# Nanobody mutations against a Ner winged helix-turn-helix protein

The target is a Ner winged helix-turn-helix DNA-binding domain-containing protein from Alphaproteobacteria.

Target sequence: MGKPKTVLDWQAIKAEVHRRGMTLTALAVRSGFHQSLLRKLNTTTHYEGQAALAAFIDQRPEDLWPTRYPKKTSGILDTAKWPPLESQKSNDHVDIRAAA

Starting nanobody and first template, numbered sequentially along the chain: QVQLQESGGGLVMTGGSLRLSCAVSGRTVSTYTMAWFRQAPGKEREFVSGMLPYIDMTYSADSVKDRFTISRDKTKNTVYLQMNSLKPEDTAVYYCAAKEPGSGLRRFAPENMAYWGQGTQVTVSS

Predicted complex (target, then binder):
Amino acid sequence: MGKPKTVLDWQAIKAEVHRRGMTLTALAVRSGFHQSLLRKLNTTTHYEGQAALAAFIDQRPEDLWPTRYPKKTSGILDTAKWPPLESQKSNDHVDIRAAA
Amino acid sequence: QVQLQESGGGLVMTGGSLRLSCAVSGRTVSTYTMAWFRQAPGKEREFVSGMLPYIDMTYSADSVKDRFTISRDKTKNTVYLQMNSLKPEDTAVYYCAAKEPGSGLRRFAPENMAYWGQGTQVTVSS
Repeated sequence: MGKPKTVLDWQAIKAEVHRRGMTLTALAVRSGFHQSLLRKLNTTTHYEGQAALAAFIDQRPEDLWPTRYPKKTSGILDTAKWPPLESQKSNDHVDIRAAA
Repeated sequence: QVQLQESGGGLVMTGGSLRLSCAVSGRTVSTYTMAWFRQAPGKEREFVSGMLPYIDMTYSADSVKDRFTISRDKTKNTVYLQMNSLKPEDTAVYYCAAKEPGSGLRRFAPENMAYWGQGTQVTVSS
């Protein structure tokens, strides 16, 4: 009946980063993002930034932002009219490689 | 299915260097917490060095942190352990391991690793 507490709110996420001696700004830069990216995650979906922040605090990003998963295509972007750029790669690497 | 294959072990003199490799197949190496462990005869397996998914943040045991460096190469889907200033005490079988994100409380505990390589022997002689 009762649910274990498994979801951190945004303030708790920030506190966990700070307890580990890190700031969102420094973590963003160390993760290869613009310095403001991780602070925006409270209100803006960015799957790569979510993965990096979650990795730092050893959580799954879908546990921290359950309503943002499964990953979604933007409701505004019409990819039939505006196909993805030829050279653009998603940070969600396709895990099917011809590795065998 | 993820498979890990270590290589690069061997015999080296005290003060020498070796670079171990861990080839990862099945999935992109950046998506796992990657770690090296080692086990000397008669001792428990111990953490050596590890690396977080997606970011270049690394951790090392105090006994090796000024001598060993973990890195990864996404192009080759491989993790490396550069071992410098080797000592006889570094003699052990070295294991590559991978942990799923959020799969356990301690990211570098052996019991939380989902995948293990078979190990590569490093022997440091006087």

All structures and binding effects here are computed, not measured.

## Ile55Arg and Tyr59Trp

What happens when the nanobody's CDR2 receives Ile55Arg and Tyr59Trp?

Computed binding goes down, and no reliable pose emerges. In the template, Ile55 rests on the target's Ala52, while Tyr59 only grazes its Phe56. A long, charged arginine may be a poor partner for alanine's methyl group, though the bulkier tryptophan could also be responsible.

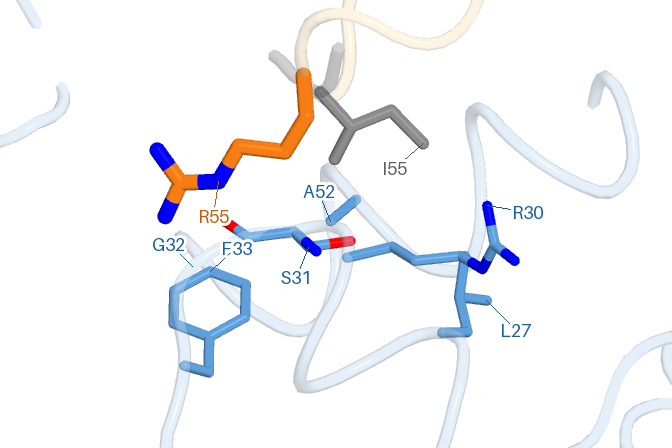
Ile55Arg overlaid on the template's pose near target Ser31 and Ala52, with the old side chain gray, the new one orange and target residues blue. In every panel, a dashed line is a polar contact in that particular model; the discussion ignores those that don't recur across predictions.

## Leu52Tyr and Lys99Leu

How does the starting design respond to Leu52Tyr in CDR2 with Lys99Leu in CDR3?

Predicted binding is reduced. Leu52 lies against the target's Phe56, and Lys99 forms a salt bridge with its Asp58. The mutations enlarge the first side chain and remove the charge of the second. Either could explain why the model cannot place this design with confidence.

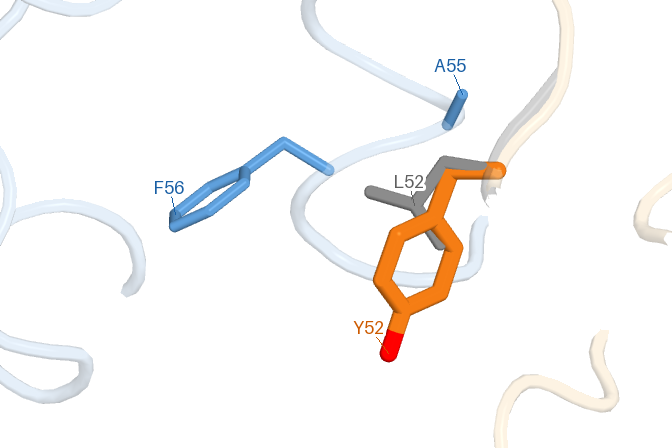
Leu52Tyr overlaid on the template's pose beside target Ala55 and Phe56.

## Pro101Met

What does Pro101Met do in CDR3?

Computed binding goes up, making this the new template. Proline only brushes the target's Arg60. Methionine, in a shifted pose, lies across the target's Ala54, Ala55, Gln59 and Arg60. Its long, flexible side chain probably covers surface that the ring cannot reach, and losing proline may also let the loop settle differently.

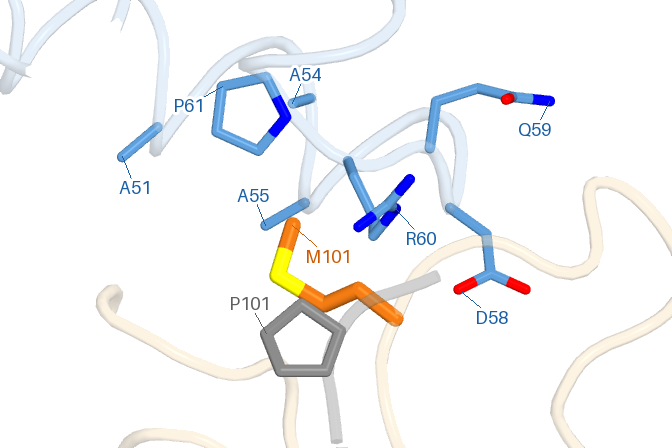
Pro101Met with target Ala54, Ala55, Gln59 and Arg60.

## Arg107His

With Met101 in place, what is the effect of Arg107His in CDR3?

Predicted binding is reduced, so the template stays. Like arginine, histidine hydrogen-bonds to the backbone of the target's Ala55 and Phe56 and leans on its Asp58. It also removes a positive charge near the target's Arg20, and the nanobody's Ser103 and Leu105 gain backbone hydrogen bonds to Asp58. These seemingly helpful changes do not explain the drop.

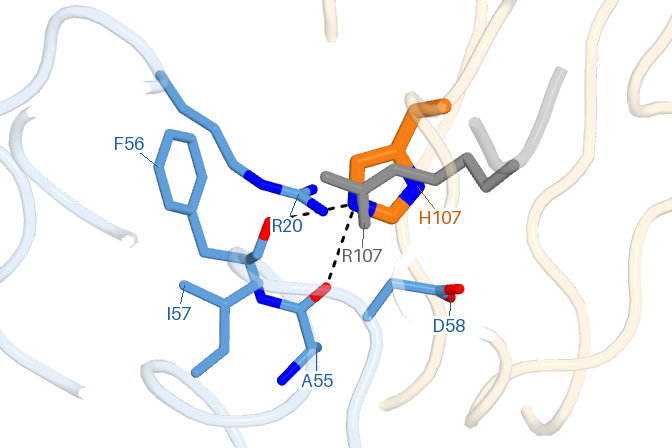
Arg107His with target Arg20, Ala55, Phe56 and Asp58.

## Tyr54Val and Arg107His

What if Tyr54Val in CDR2 accompanies Arg107His?

Predicted binding is improved, and both mutations enter the template. Tyr54 touches the target's Ala51, whereas valine touches both Ala51 and Ala55. His107 preserves the arginine's backbone bonds. The nanobody's Ser103 gains hydrogen bonds to target Asp58 and its Leu105 one to target Arg20, while Pro53 loses touch with target Ala55 and Met101 with target Arg60.

Since Arg107His alone lowers computed binding, valine makes the difference in this pairing. A compact side chain plausibly sits closer against the alanines of the target's helix.

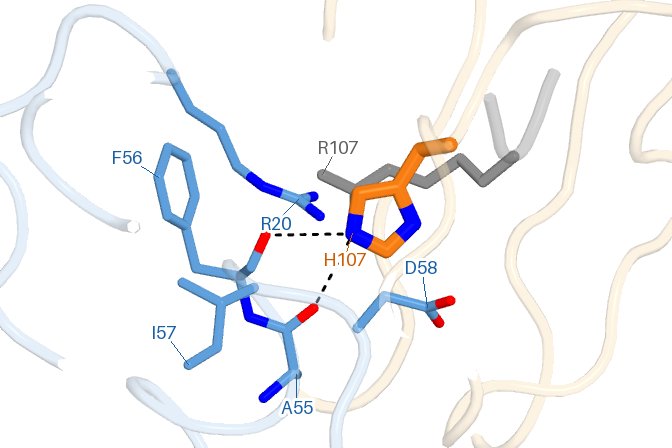
Arg107His, in the design with Tyr54Val, beside target Arg20, Phe56 and Asp58.

## Lys99Tyr and Gly102Gln

How does CDR3 fare with Lys99Tyr and Gly102Gln?

Computed binding goes down sharply, leaving no dependable pose. Both original residues hold the target's Asp58, Lys99 by a salt bridge and Gly102 by backbone hydrogen bonds. Tyrosine cannot supply the charge, and glutamine may restrict the loop's shape, but their effects cannot be separated here.

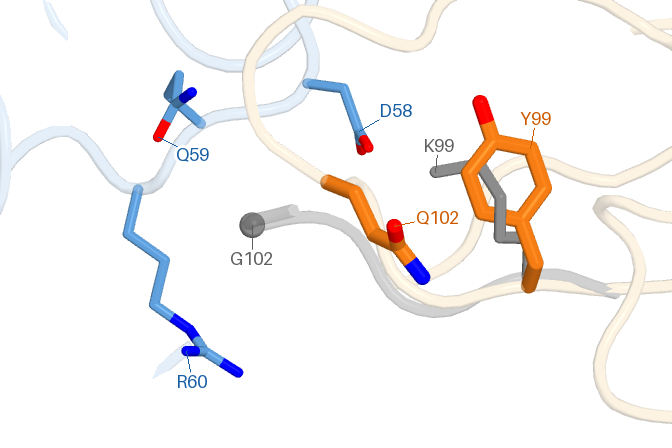
Lys99Tyr and Gly102Gln overlaid on the template's pose near target Asp58, Gln59 and Arg60.

## Lys99Leu

What does Lys99Leu do by itself?

Predicted binding is greatly reduced, and the nanobody's placement becomes uncertain. Leucine has no positive charge to pair with the target's Asp58. All three designs that replace Lys99 lose a convincing pose, which suggests that this salt bridge anchors CDR3.

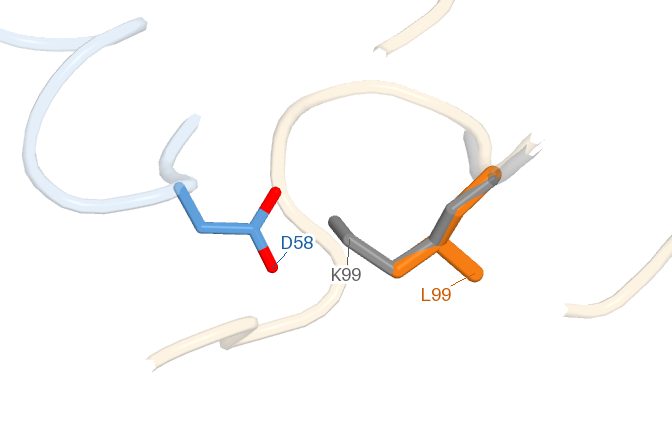
Lys99Leu overlaid on the template's pose beside target Asp58.

## Thr28Ala, Asp56Gly and Leu105Arg

What comes of combining Thr28Ala in CDR1, Asp56Gly in CDR2 and Leu105Arg in CDR3?

Computed binding goes far down, with no credible pose. Thr28 and Asp56 have no lasting contact with the target. Leu105 bonds to the target's Arg20 and Asp58 through its backbone, which arginine could also do. The contacts therefore single out no cause.

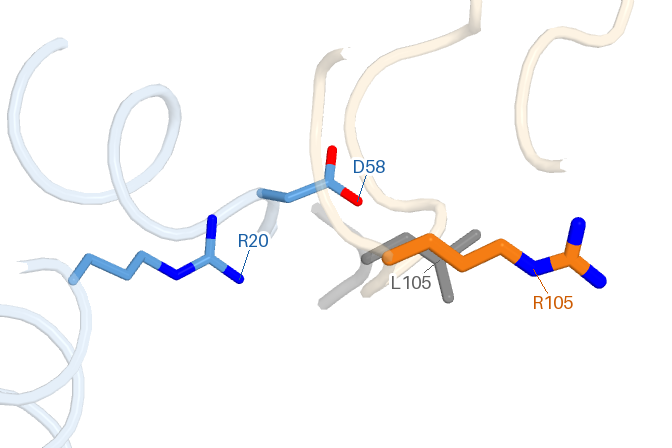
Leu105Arg overlaid on the template's pose near target Arg20 and Asp58.

## Ser103Gly and Leu105Arg

How does pairing Ser103Gly with Leu105Arg in CDR3 turn out?

Predicted binding is improved, and the pair is carried forward. Gly103 keeps serine's backbone-to-backbone bond with the target's Asp58 but gives up a second hydrogen bond to it. Arg105 retains leucine's backbone bonds to target Arg20 and Asp58. No new contact accounts for the gain. Glycine might ease the turn, or arginine might suit the nearby acid, but neither is tested alone.

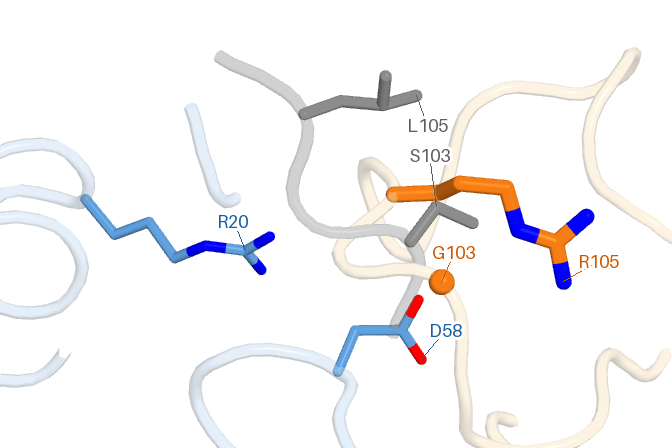
Ser103Gly and Leu105Arg with target Arg20 and Asp58.

## Thr58Leu and Arg105Thr

What follows from Thr58Leu in CDR2 together with Arg105Thr in CDR3?

Computed binding goes down. The nanobody's position 58 makes no consistent target contact with either side chain. Thr105 keeps the backbone bonds to the target's Arg20 and Asp58 and adds a hydrogen bond to Asp58, while the nanobody's His107 gains one to Arg20. The contacts leave the decline unexplained, and they show that extra hydrogen bonds need not improve a design.

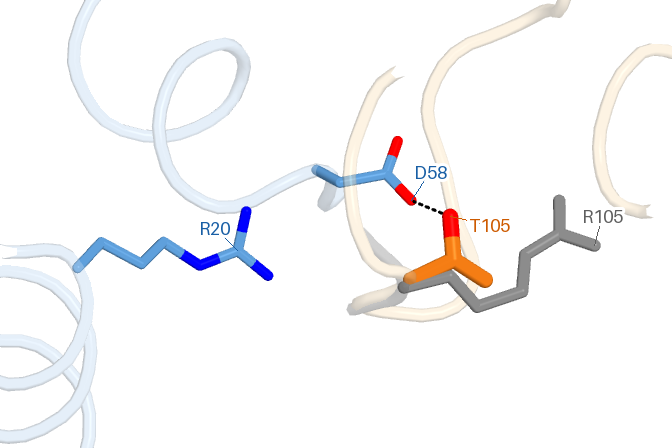
Arg105Thr with target Arg20 and Asp58.

## Ile55Tyr and Met57Ile

What is the result of Ile55Tyr and Met57Ile in CDR2?

Predicted binding is heavily reduced, and no trustworthy pose remains. Ile55 sits on the target's Ala52, and Met57 nestles against its Leu27, Arg30 and Phe56. Tyrosine may be too large for the first spot, or the shorter, branched isoleucine may fit the second less well than flexible methionine.

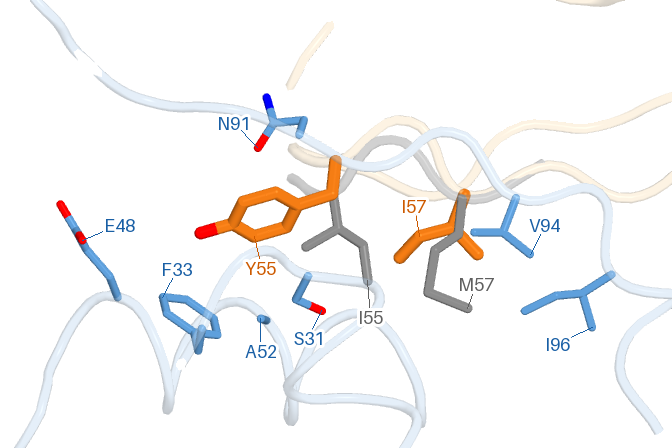
Ile55Tyr and Met57Ile overlaid on the template's pose near target Ser31, Phe33 and Ala52.

## Leu52Arg, Gly102Lys and Arg105His

How do Leu52Arg in CDR2 and Gly102Lys and Arg105His in CDR3 affect the template?

Computed binding goes down steeply, and the model settles on no firm pose. Arginine puts a charge where Leu52 meets the ring of the target's Phe56. The other two mutations alter residues whose backbones hold the target's Asp58 and, for Arg105, its Arg20. Any of the three could disturb the fit.

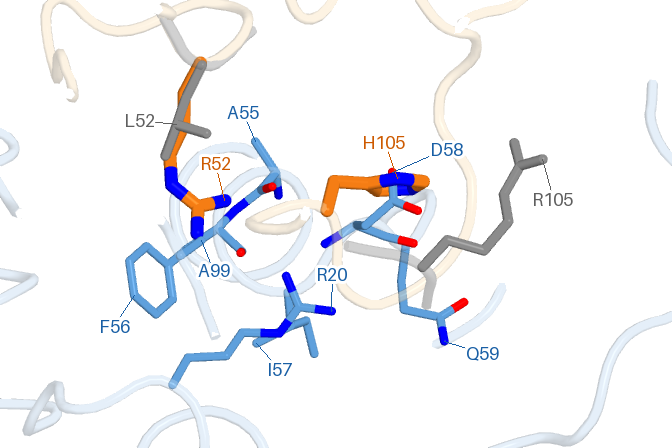
Leu52Arg and Arg105His overlaid on the template's pose near target Arg20, Phe56 and Asp58.

## Met51Asn

What does Met51Asn do in CDR2?

Predicted binding is much reduced, with the pose in doubt. Met51 has no persistent target contact, so no lost interaction explains this. It may support CDR2 from within the nanobody, a role that a short, polar asparagine would fill poorly.

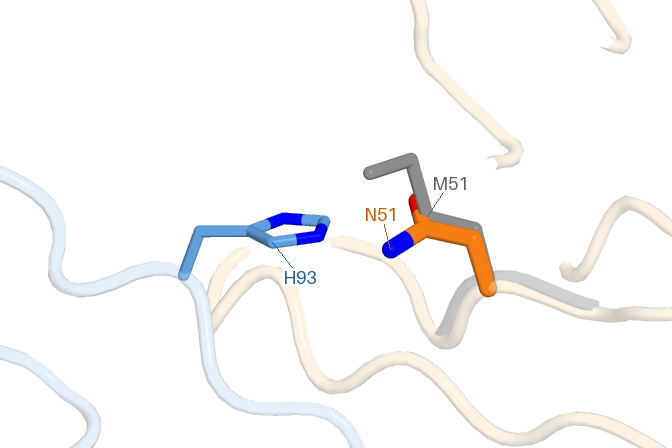
Met51Asn overlaid on the template's pose, with target His93.

## Asp56Asn and Glu100Asp

What happens with Asp56Asn in CDR2 and Glu100Asp in CDR3?

Computed binding goes down a long way, and the pose is unreliable. The first mutation removes a charge from a residue with no stable target contact. The second shortens a side chain that only skims the target's Asp58. Such sparse contacts offer no explanation for so large an effect.

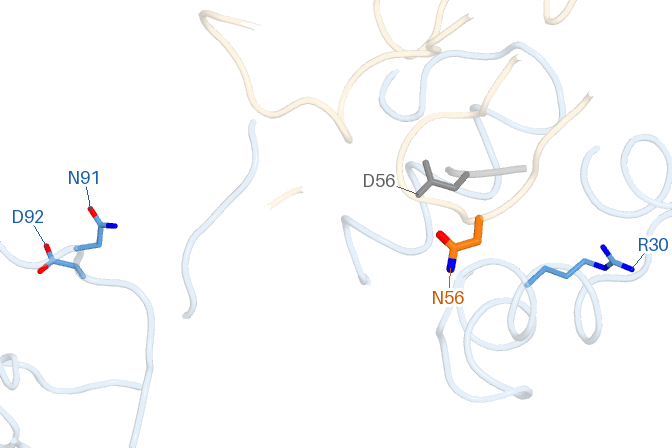
Asp56Asn with target Arg30, Asn91 and Asp92.

## Thr58Ser, Gly103His and Gly104Ala

How does a design with Thr58Ser in CDR2 and Gly103His and Gly104Ala in CDR3 compare?

Predicted binding is strongly reduced, and no clear pose is found. The nanobody's Thr58 has no regular target contact, but both glycines bond to the backbone of the target's Asp58, and Gly104 also reaches its Arg20. Added side chains may crowd this turn, although the earlier serine at 103 shows that a small one can fit there.

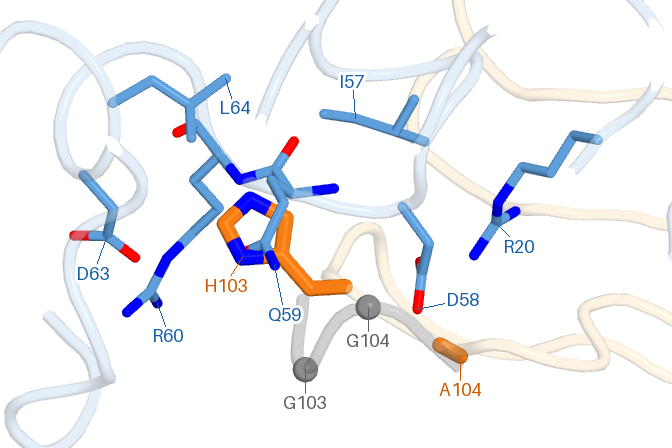
Gly103His and Gly104Ala overlaid on the template's pose near target Arg20 and Asp58.

## Asp56Lys

What does reversing a CDR2 charge with Asp56Lys do?

Computed binding goes down drastically, and the model cannot position the nanobody reliably. Asp56 has no lasting target partner, so the contacts give no reason. The effect may be indirect, through the shape of CDR2.

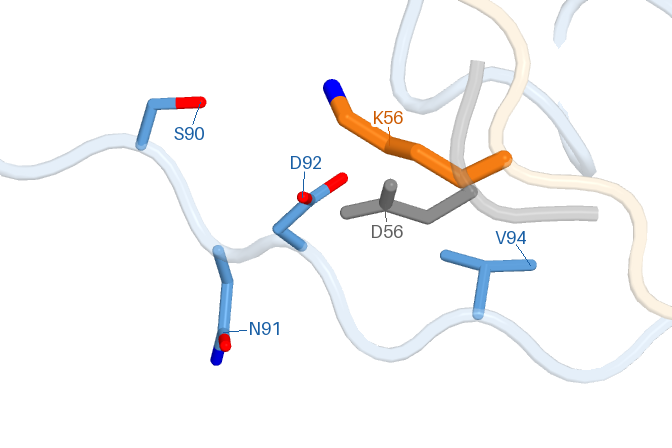
Asp56Lys with target Ser90, Asn91, Asp92 and Val94.

## Asp56Gly

What about Asp56Gly alone?

Predicted binding is severely reduced, again without a secure pose. No steady contact is removed, but glycine loosens the backbone, which may unsettle CDR2 with its present side chains. This mutation could also have contributed to the drop seen when it accompanies Thr28Ala and Leu105Arg.

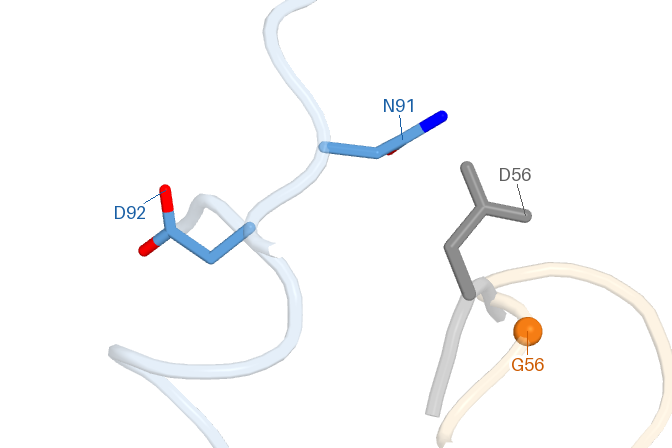
Asp56Gly overlaid on the template's pose near target Asn91 and Asp92.

## Ile55Val, Asp56Gly and Tyr59Met

What happens when CDR2 takes Ile55Val, Asp56Gly and Tyr59Met together?

Computed binding goes up, and all three are kept. The pose shifts, with Val55 touching the target's Ser31 as well as the Ala52 that isoleucine contacts. The nanobody's Pro53 regains target Ala55. Gly56 has no steady contact, and Met59 gives up tyrosine's faint touch on target Phe56.

The smaller valine and a more flexible backbone may let CDR2 reseat, though no single mutation can be credited. Asp56Gly, so costly alone, is accommodated in this company.

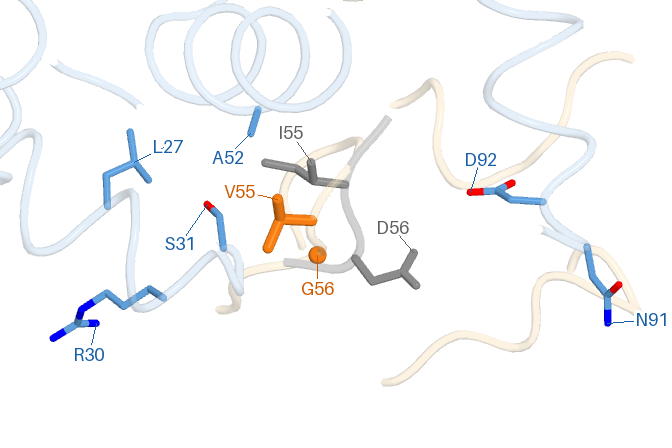
Ile55Val and Asp56Gly with target Arg30, Ser31, Ala52 and Asp92.

## The resulting nanobody

The best design overall carries Tyr54Val, Ile55Val, Asp56Gly, Tyr59Met, Pro101Met, Ser103Gly, Leu105Arg and Arg107His. Its predicted binding is greatly improved over the start, and its interface is modelled with confidence.

Final sequence: QVQLQESGGGLVMTGGSLRLSCAVSGRTVSTYTMAWFRQAPGKEREFVSGMLPVVGMTMSADSVKDRFTISRDKTKNTVYLQMNSLKPEDTAVYYCAAKEMGGGRRHFAPENMAYWGQGTQVTVSS

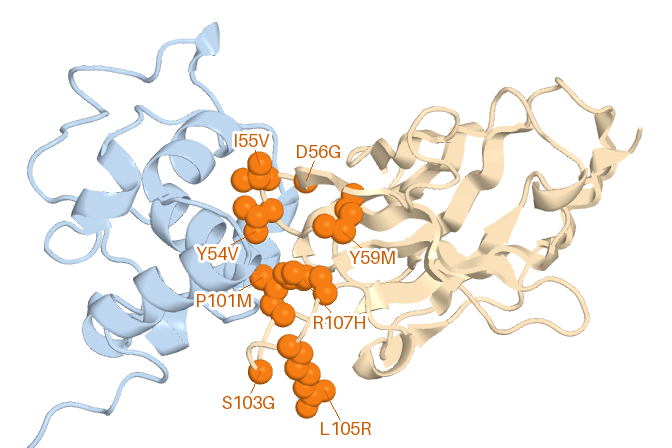
The whole final complex, with the target pale blue, the nanobody pale orange and side chains that differ from the start as orange spheres.

## What this target wants from a binder

The predictions favor nonpolar side chains against the target's helices. The nanobody's Leu52 meets target Phe56, and its flexible Met57 lies against target Leu27, Arg30 and Phe56. Compact residues, Pro53, Val54 and Val55, cover target Ala51, Ala52, Ala55 and Ser31, with Met101 also reaching Ala55. Designs with arginine or tyrosine at nanobody position 52 or 55 fare worse, though always alongside other mutations.

At the target's loop residue Asp58, the predictions favor a positive charge from Lys99 and backbone hydrogen bonds from the glycine-rich turn at nanobody positions 102 to 105, which also holds target Arg20. His107 bonds to the backbone of target Ala55 and Phe56, but is favored only together with Val54.

The models argue against replacing Lys99, adding bulk to the glycines, swapping Met51 for asparagine or changing Asp56 in isolation. Residues with no steady target contact can still matter, and a mutation's predicted effect can depend on the others around it.